# A minibinder against a sulfatase-modifying factor enzyme-like domain

The starting design is a 64-residue minibinder with a helix and three strands, set against a sulfatase-modifying factor enzyme-like domain-containing protein from Micrococcales.

Target: MQSYLHLDSNALSAAESLRPAYTRGADGRTVTWDPTADGYRLPTEAEWEYACRAGTTSPTYGPLEDIAWTSLDHLAGPQPVGQKKANPWGLHDTLGNVWEWCWDYADPARYGDYRTLRGGGWADEPWSVRASVRRGSAPDAVLEDVGLRMARGPVGTDGEAQGWSHEADRERAGLRGPLPVGWTPLREIAR

Starting design: GKSNLIVINAAPNDDDDDDDIEEDIKKIVKAIRELEDKVDDGEDFASVIVKTKNGIYAIAVKRR

Co-folded model of the target and the binder:
């Protein structure tokens, strides 16, 4: 069975004669991003949330039953994109259906090389399907409720932050006991 | 800034293999160029759904 996405960012970059954004090391695990490349890439977490909200400020850009595939739909798997109502920019399924990879580390102080997942999936309860919710997973994990979307274009000038902050990470590390990966503490979510 | 943000979401297609993936790429690139023309003409964003036998692609272009 094919993976969730057939499309390779490097193949799409080559089709437009763009320089690829990523270089994979010989160990098959190390991936380097060249932010000067013009090819297709994973969004940063900031880019993802910016596109998801599309100018809206509420936790969701509409009633969840209209915009997202969630546990309320009682599904056995992901659904074809574009069936639910789009956000104001015409993007579909940014909330629900599958969690989406972002380039940013989820919690490097606690979970090392785990990358961020955003948006929630087809099996998640409504409280996990909000624009601000963050999850993390190992970058080599293959999960039936995880996919990706690609971006191209300039990244913001706050590349060191990239939806994650060294200062916020140090504050989180000062909390007693480990925080679960994938769910931000309620005070982070309520922001 | 003249650079646009381009976002592509794709759904899996369980009933097929990788035949015609190059055709899908051609359709996606054509759609992106058409959306970029709309944004260049003054729209803040444009979007389209591209359905193929290999998958469904939701594409948006946003002017930055």
């Amino acid at each position: 069975m094919q993976s969730y996405l057939h499309l390779d960012s490097n193949a799409l970059s080559a089709a437009e004669s763009l320089r690829p954004a990523y270089t994979r090391g010989a160990d098959g695990r190390t991936v380097t991003w060249d932010p000067t490349a013009d090819g297709y890439r994973l969004p940063t977490e900031a880019e993802w949330e910016y596109a998801c909200r599309a100018g809206t400020t509420s936790p969701t850009y509409g009633p969840l039953e209209d915009i997202a595939w969630t546990s309320l739909d009682h599904l056995a798997g992901p659904q074809p994109v574009g069936q639910k109502k789009a956000n104001p920019w015409g993007l579909h399924d940014t909330l629900g259906n599958v969690w989406e990879w972002c380039w940013d580390y989820a919690d490097p102080a606690r979970y090392g090389d785990y990358r961020t997942l955003r948006g929630g999936g087809w099996a998640d309860e409504p409280w996990s399907v909000r624009a601000s919710v963050r999850r993390g997973s190992a970058p080599d994990a293959v999960l039936e409720d995880v996919g990706l979307r690609m971006a191209r274009g300039p990244v913001g000038t706050d590349g060191e932050a990239q939806g994650w902050s060294h200062e916020a990470d140090r504050e989180r590390a000062g909390l007693r006991g480990p925080l679960p990966v994938g769910w931000t503490p309620l005070r982070e979510i309520a922001r | 800034g003249k650079s646009n943000l381009i976002v592509i979401n794709a759904a899996p297609n369980d009933d097929d293999d990788d035949d015609d993936i190059e055709e899908d790429i051609k359709k996606i690139v054509k759609a992106i160029r058409e959306l970029e023309d709309k944004v260049d003409d003054g729209e803040d964003f444009a979007s389209v759904i591209v359905k193929t036998k290999n998958g469904i692609y939701a594409i948006a272009v946003k002017r930055r």

The binder's first strand pairs with a target strand, Ile6 and Ile8 making backbone hydrogen bonds to target Arg152 and Met150. Its helix lies against target Leu12, Glu16 and Tyr40, and its other strands cover target Val81 and the loop from Pro88 to Leu91. All structures and effects here are computed, and none is confirmed by experiment. Each variant is built on and compared with the parent, the best design up to that point.

## Phe45Val + Ser47Leu

Predicted binding is weaker. In the parent, binder Phe45 rests on target Pro88 and Trp89, and Ser47 on target Gly90. The variant cannot be placed reliably, so crowding by leucine or lost coverage with valine is only an inference.

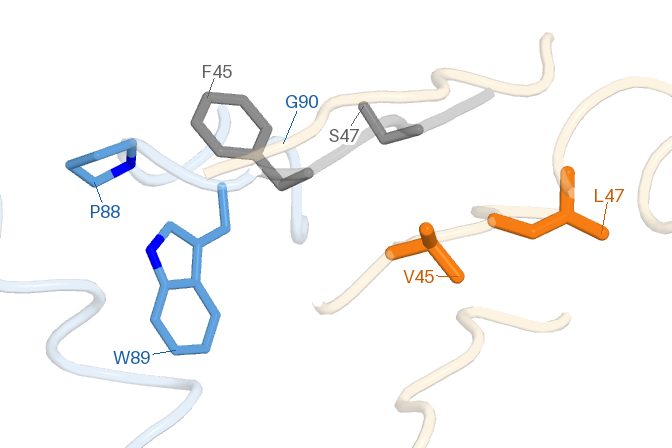
Phe45Val + Ser47Leu overlaid on the parent's pose near target Pro88, Trp89 and Gly90, with old side chains gray, new ones orange and target residues blue. Only one of the repeated predictions is pictured each time, with dashes for its possible hydrogen bonds; the text goes by what most predictions agree on, which may be fewer bonds.

## Ile6Glu + Glu36Ala

This variant ranks worse, and its pose is uncertain. Binder Ile6 packs against target Arg152, with which Glu36 forms a salt bridge. A carboxylate on the strand apparently cannot make up for removing both.

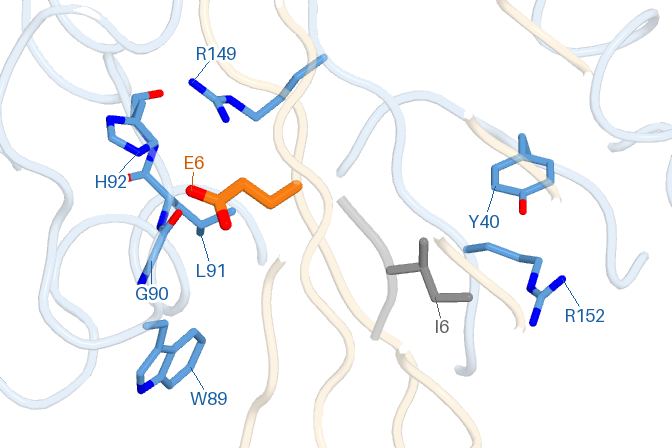
Ile6Glu overlaid on the parent's pose near target Tyr40, Arg149 and Arg152.

## Leu5Lys + Val29Asn

The pair is expected to reduce affinity. Binder Leu5 only grazes target Glu47, Ala151 and Arg152, while Val29 sits against target Glu16. No dependable pose emerges; losing nonpolar surface at either site may be the cause.

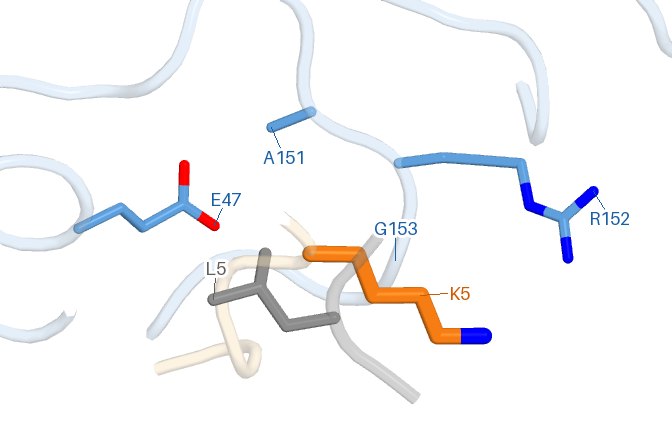
Leu5Lys overlaid on the parent's pose near target Glu47, Ala151 and Arg152.

## Asn4Asp + Asp14Pro

The predicted effect is neutral, and the parent stays. Binder residue 4 brushes target Arg152 in either form, and Pro14 gives up only a faint contact with target Met1. Both loop positions look peripheral in this parent.

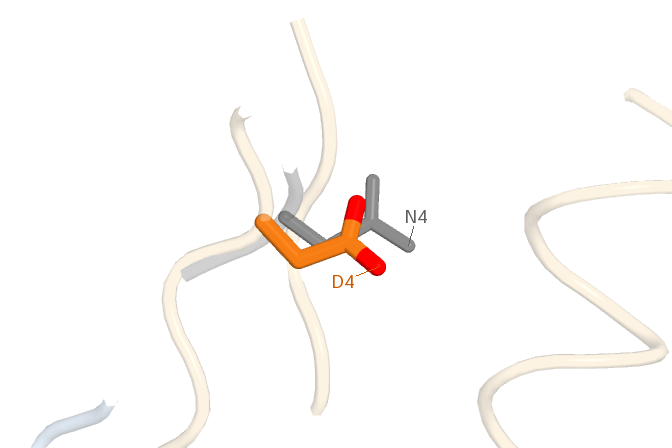
Asn4Asp, with no target residue near enough to draw.

## Ile6Glu + Val29Trp

These changes are expected to hurt, and they leave the binder's placement unresolved. Glutamate again replaces the isoleucine against target Arg152, while a bulky indole replaces the valine against target Glu16. Ile6Glu recurring suggests a cost to charge there, though it is not isolated.

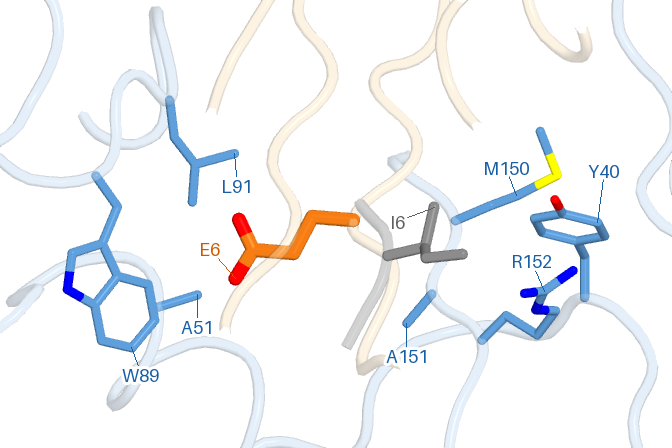
Ile6Glu overlaid on the parent's pose near target Tyr40, Met150 and Arg152.

## Ile8Tyr + Glu36Tyr

The variant ranks worse. Binder Ile8 packs against target Tyr40 from the paired strand, where a large ring may not fit, and Tyr36 cannot keep the salt bridge to target Arg152. With no trustworthy pose, both explanations stay open.

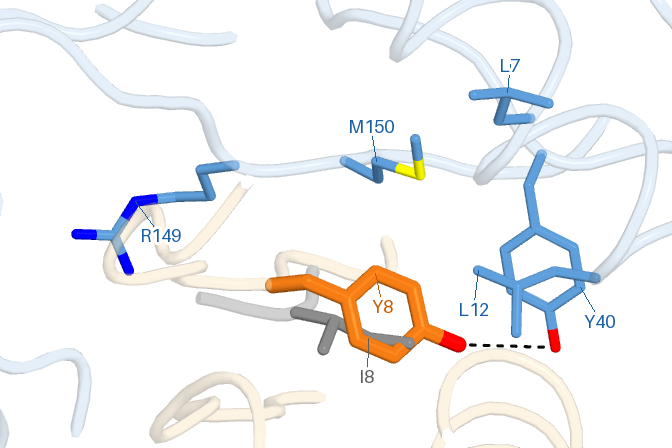
Ile8Tyr beside target Leu12, Tyr40 and Met150.

## Ala10Met + Ala11Asp + Ala58Ser

Predicted binding is stronger, and this variant becomes the parent. Binder Ala10 and Ala58 hardly reach the target, whereas Met10 packs against target Met150 and Ser58 both touches target His92 and hydrogen-bonds to its backbone. Asp11 loosens the contact with target Pro80 and Val81. Elsewhere, binder Leu5 gains target Tyr50 and Pro12 gains target Val98. The added contacts plausibly outweigh the loss, but no single change can be credited.

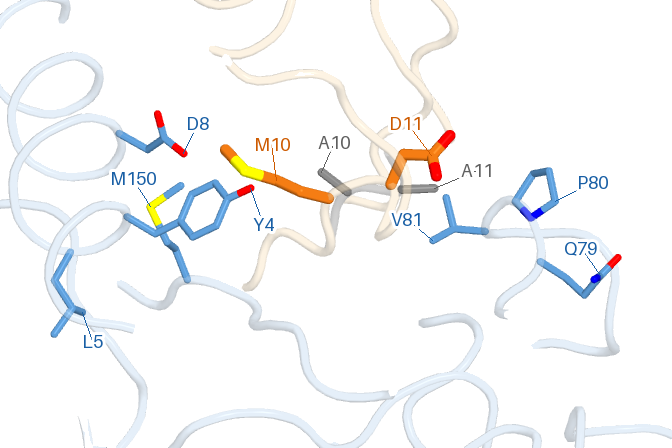
Ala10Met + Ala11Asp near target Pro80, Val81 and Met150.

## Leu5Asn + Glu36Ile

The predicted effect is strongly negative, with no credible pose. Binder Leu5 now packs against target Tyr50, a contact that polar asparagine probably serves poorly. Ile36 also removes the charge partner of target Arg152.

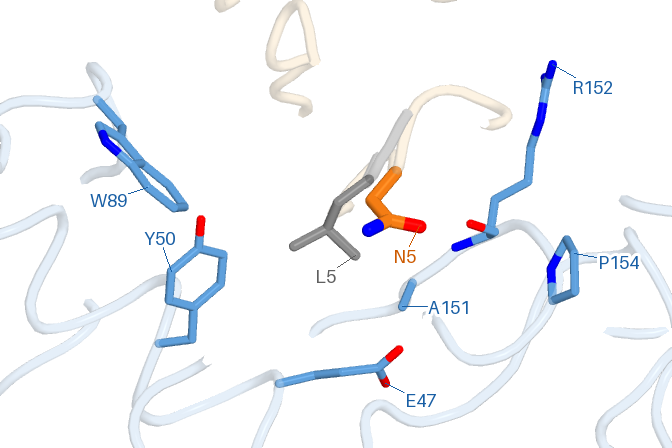
Leu5Asn near target Glu47, Tyr50 and Arg152.

## Met10Arg + Phe45Met

Predicted binding is weaker, and the arrangement is uncertain. Arginine puts a charge where binder Met10 makes a nonpolar contact with target Met150, a likely mismatch. Met45 also replaces the ring against target Pro88 and Trp89.

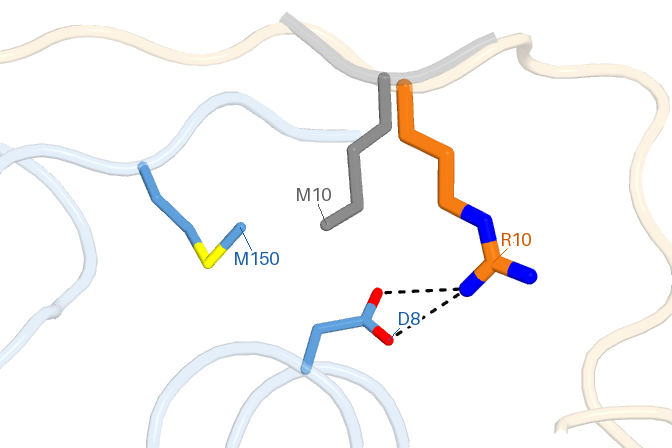
Met10Arg beside target Asp8 and Met150.

## Ile6Gln + Ile28Met

This pair ranks far worse. Binder Ile6 lies against target Arg152, and Ile28 against target Leu12. The variant docks unreliably, but glutamine, like glutamate, lacks the beta branching that favors a strand, which may matter at position 6.

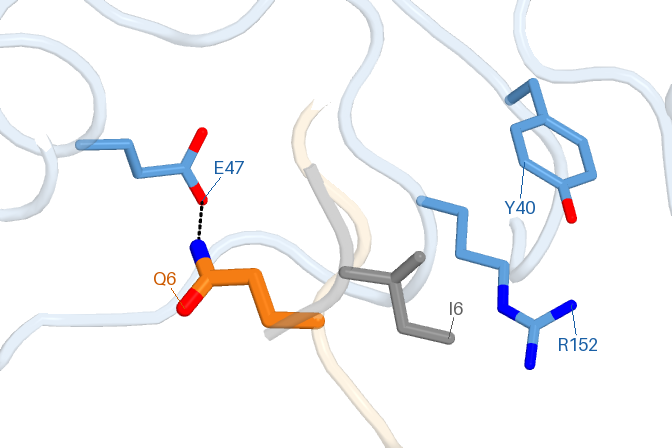
Ile6Gln near target Tyr40, Glu47 and Arg152.

## Pro12Gln + Phe45Tyr + Ser47Leu

These changes are expected to reduce affinity sharply. Binder Pro12 packs against target Pro78 and Val98, and glutamine may loosen its loop. Tyr45 and Leu47 add bulk where the parent meets target Pro88, Trp89 and Gly90. No clear pose is available to separate these effects.

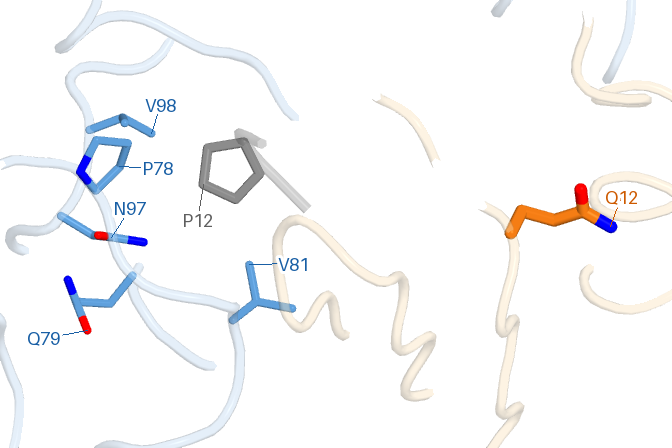
Pro12Gln overlaid on the parent's pose near target Pro78, Val81 and Val98.

## Ser58His + Arg64Tyr

The predicted effect is negative, and the binding geometry is unsettled. Histidine may be too large to copy binder Ser58's hydrogen bond to the target His92 backbone. Tyr64 replaces an arginine that pairs with target Glu47 and bonds to the backbone of target Pro154, though it also lies near like-charged target Arg41.

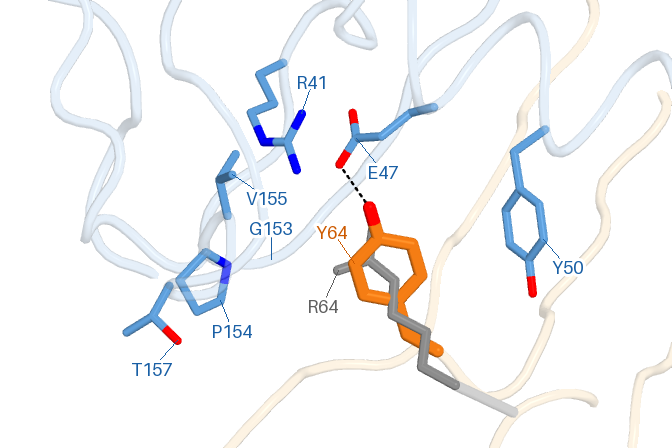
Arg64Tyr near target Arg41, Glu47 and Pro154.

## Ile32Leu + Lys62Glu

Predicted binding is much weaker. Binder Ile32 rests against target Tyr40, and Lys62 lies along target Trp89. Glutamate is shorter and oppositely charged, so it probably suits the indole less well, although the pose is too uncertain to excuse leucine's altered shape.

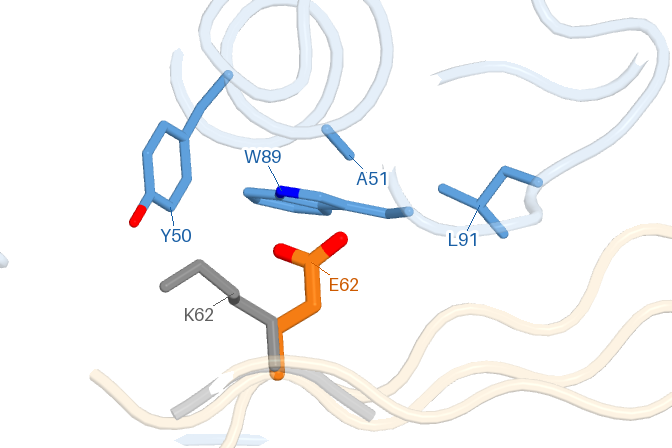
Lys62Glu overlaid on the parent's pose near target Tyr50, Trp89 and Leu91.

## Ile6Val + Ile56Asn

The pair is expected to enhance affinity greatly and is carried forward. Binder Val6, still beta-branched, keeps both the backbone pairing and the packing with target Arg152. Asn56 preserves isoleucine's contact with target Val81 and adds a hydrogen bond to its backbone. Binder Met10 also gains a backbone hydrogen bond to target Leu148, extending the pairing. These bonds may explain the gain, but neither change is tested alone.

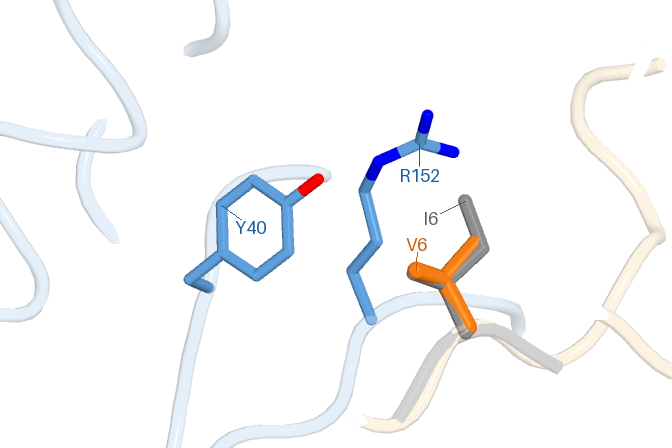
Ile6Val beside target Tyr40 and Arg152.

## Val6Phe + Asn56Tyr

This variant ranks far worse. Binder Phe6 packs against target Ala51 and Ala151 but loses the pairing with target Arg152. Tyr56 covers target Pro80 and Val81 without asparagine's hydrogen bond. Although binder Ile49 gains target Gly82, Met10 loses its bond to target Leu148, Leu5 leaves target Tyr50, and Asn9 leaves target Val81. The rings seem to add packing at the expense of strand alignment.

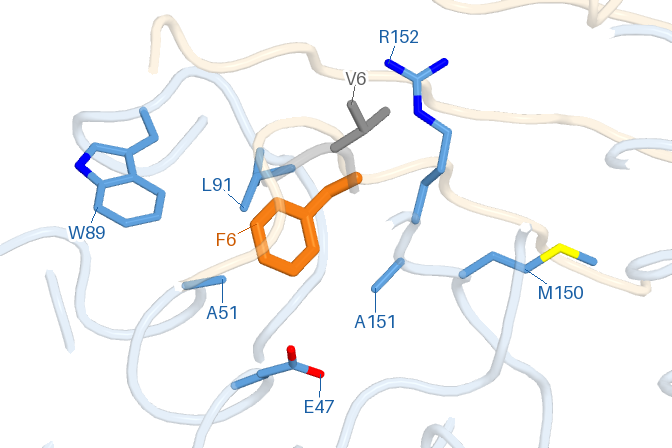
Val6Phe near target Ala51, Ala151 and Arg152.

## Val7Phe + Phe45Pro

These changes are expected to help, and they join the parent. Binder Val7 touches target Leu91 and Arg149, whereas Phe7 fills a broader pocket of target Glu47, Ala51, Trp89, Leu91 and Ala151. Pro45 keeps target Trp89 but drops Pro88, so a ring as large as phenylalanine is dispensable here, at least alongside Phe7. Binder Asn4 gains a backbone hydrogen bond to target Arg152, while Arg64 loses its salt bridge to target Glu47. Pocket filling is the likeliest source of the gain.

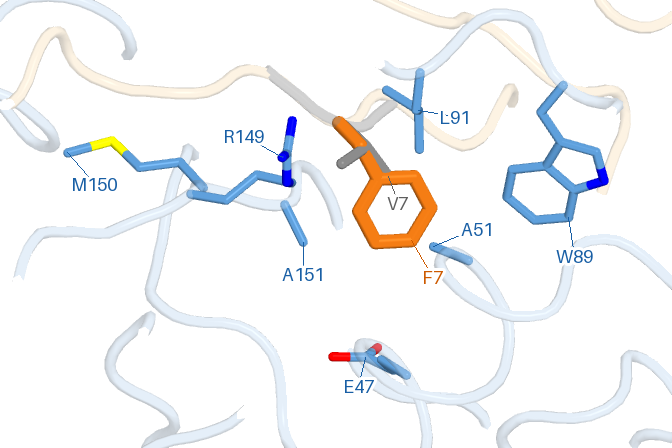
Val7Phe among target Glu47, Ala51, Trp89, Leu91 and Ala151.

## Ile32Val + Arg64Gln

Predicted binding is about the same, so the parent is kept. Binder Val32 only skims target Tyr40. Gln64 retains the bond to the target Pro154 backbone and trades target Gln162 for Thr157. Binder Val29 gains target Ala15, while Asn4 loses its bond to target Arg152 and Ile8 its packing with target Met150. The shifts may roughly cancel.

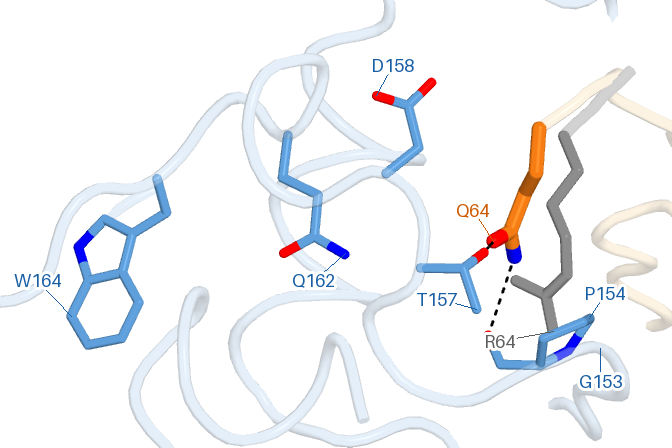
Arg64Gln near target Pro154, Thr157 and Gln162.

## The best design

The best design carries Ile6Val + Val7Phe + Ala10Met + Ala11Asp + Phe45Pro + Ile56Asn + Ala58Ser. It ranks far better than the start, and its interface is predicted with confidence.

Sequence: GKSNLVFINMDPNDDDDDDDIEEDIKKIVKAIRELEDKVDDGEDPASVIVKTKNGNYSIAVKRR

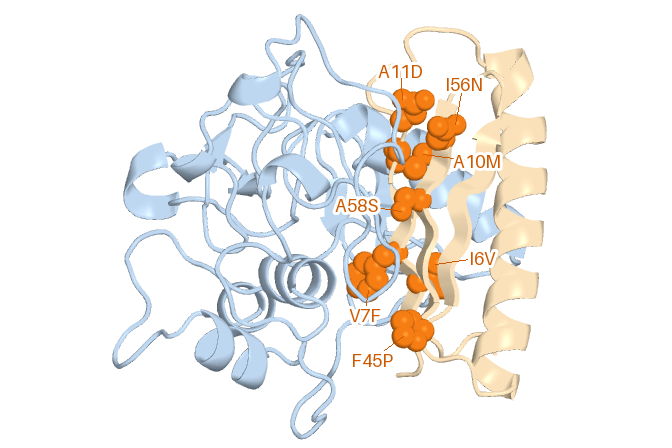
The whole final complex, target pale blue and binder pale orange, with side chains that differ from the start as orange spheres.

## What this target wants

Because changes come in groups, preferences at single positions are inferences. The predictions favor a binder strand whose positions 6, 8 and 10 pair with target Arg152, Met150 and Leu148. They favor compact, beta-branched side chains at 6 and 8, an aromatic at 7 for the pocket by target Trp89 and Leu91, and nonpolar residues at 5 and 10 against target Tyr50 and Met150.

Around that strand, they favor small polar residues, binder Asn56 and Ser58, that reach the backbone of target Val81 and His92. The best design also keeps Glu36 against target Arg152, Lys62 along target Trp89, Pro12 by target Pro78 and Val98, and aliphatic helix residues over target Leu12, Glu16 and Tyr40.

The predictions disfavor variants with polar or charged side chains at binder positions 5, 6 or 10, rings at 6, 8, 56 or 58, bulk at 47, or an acid at 62, as well as those lacking the acid at 36.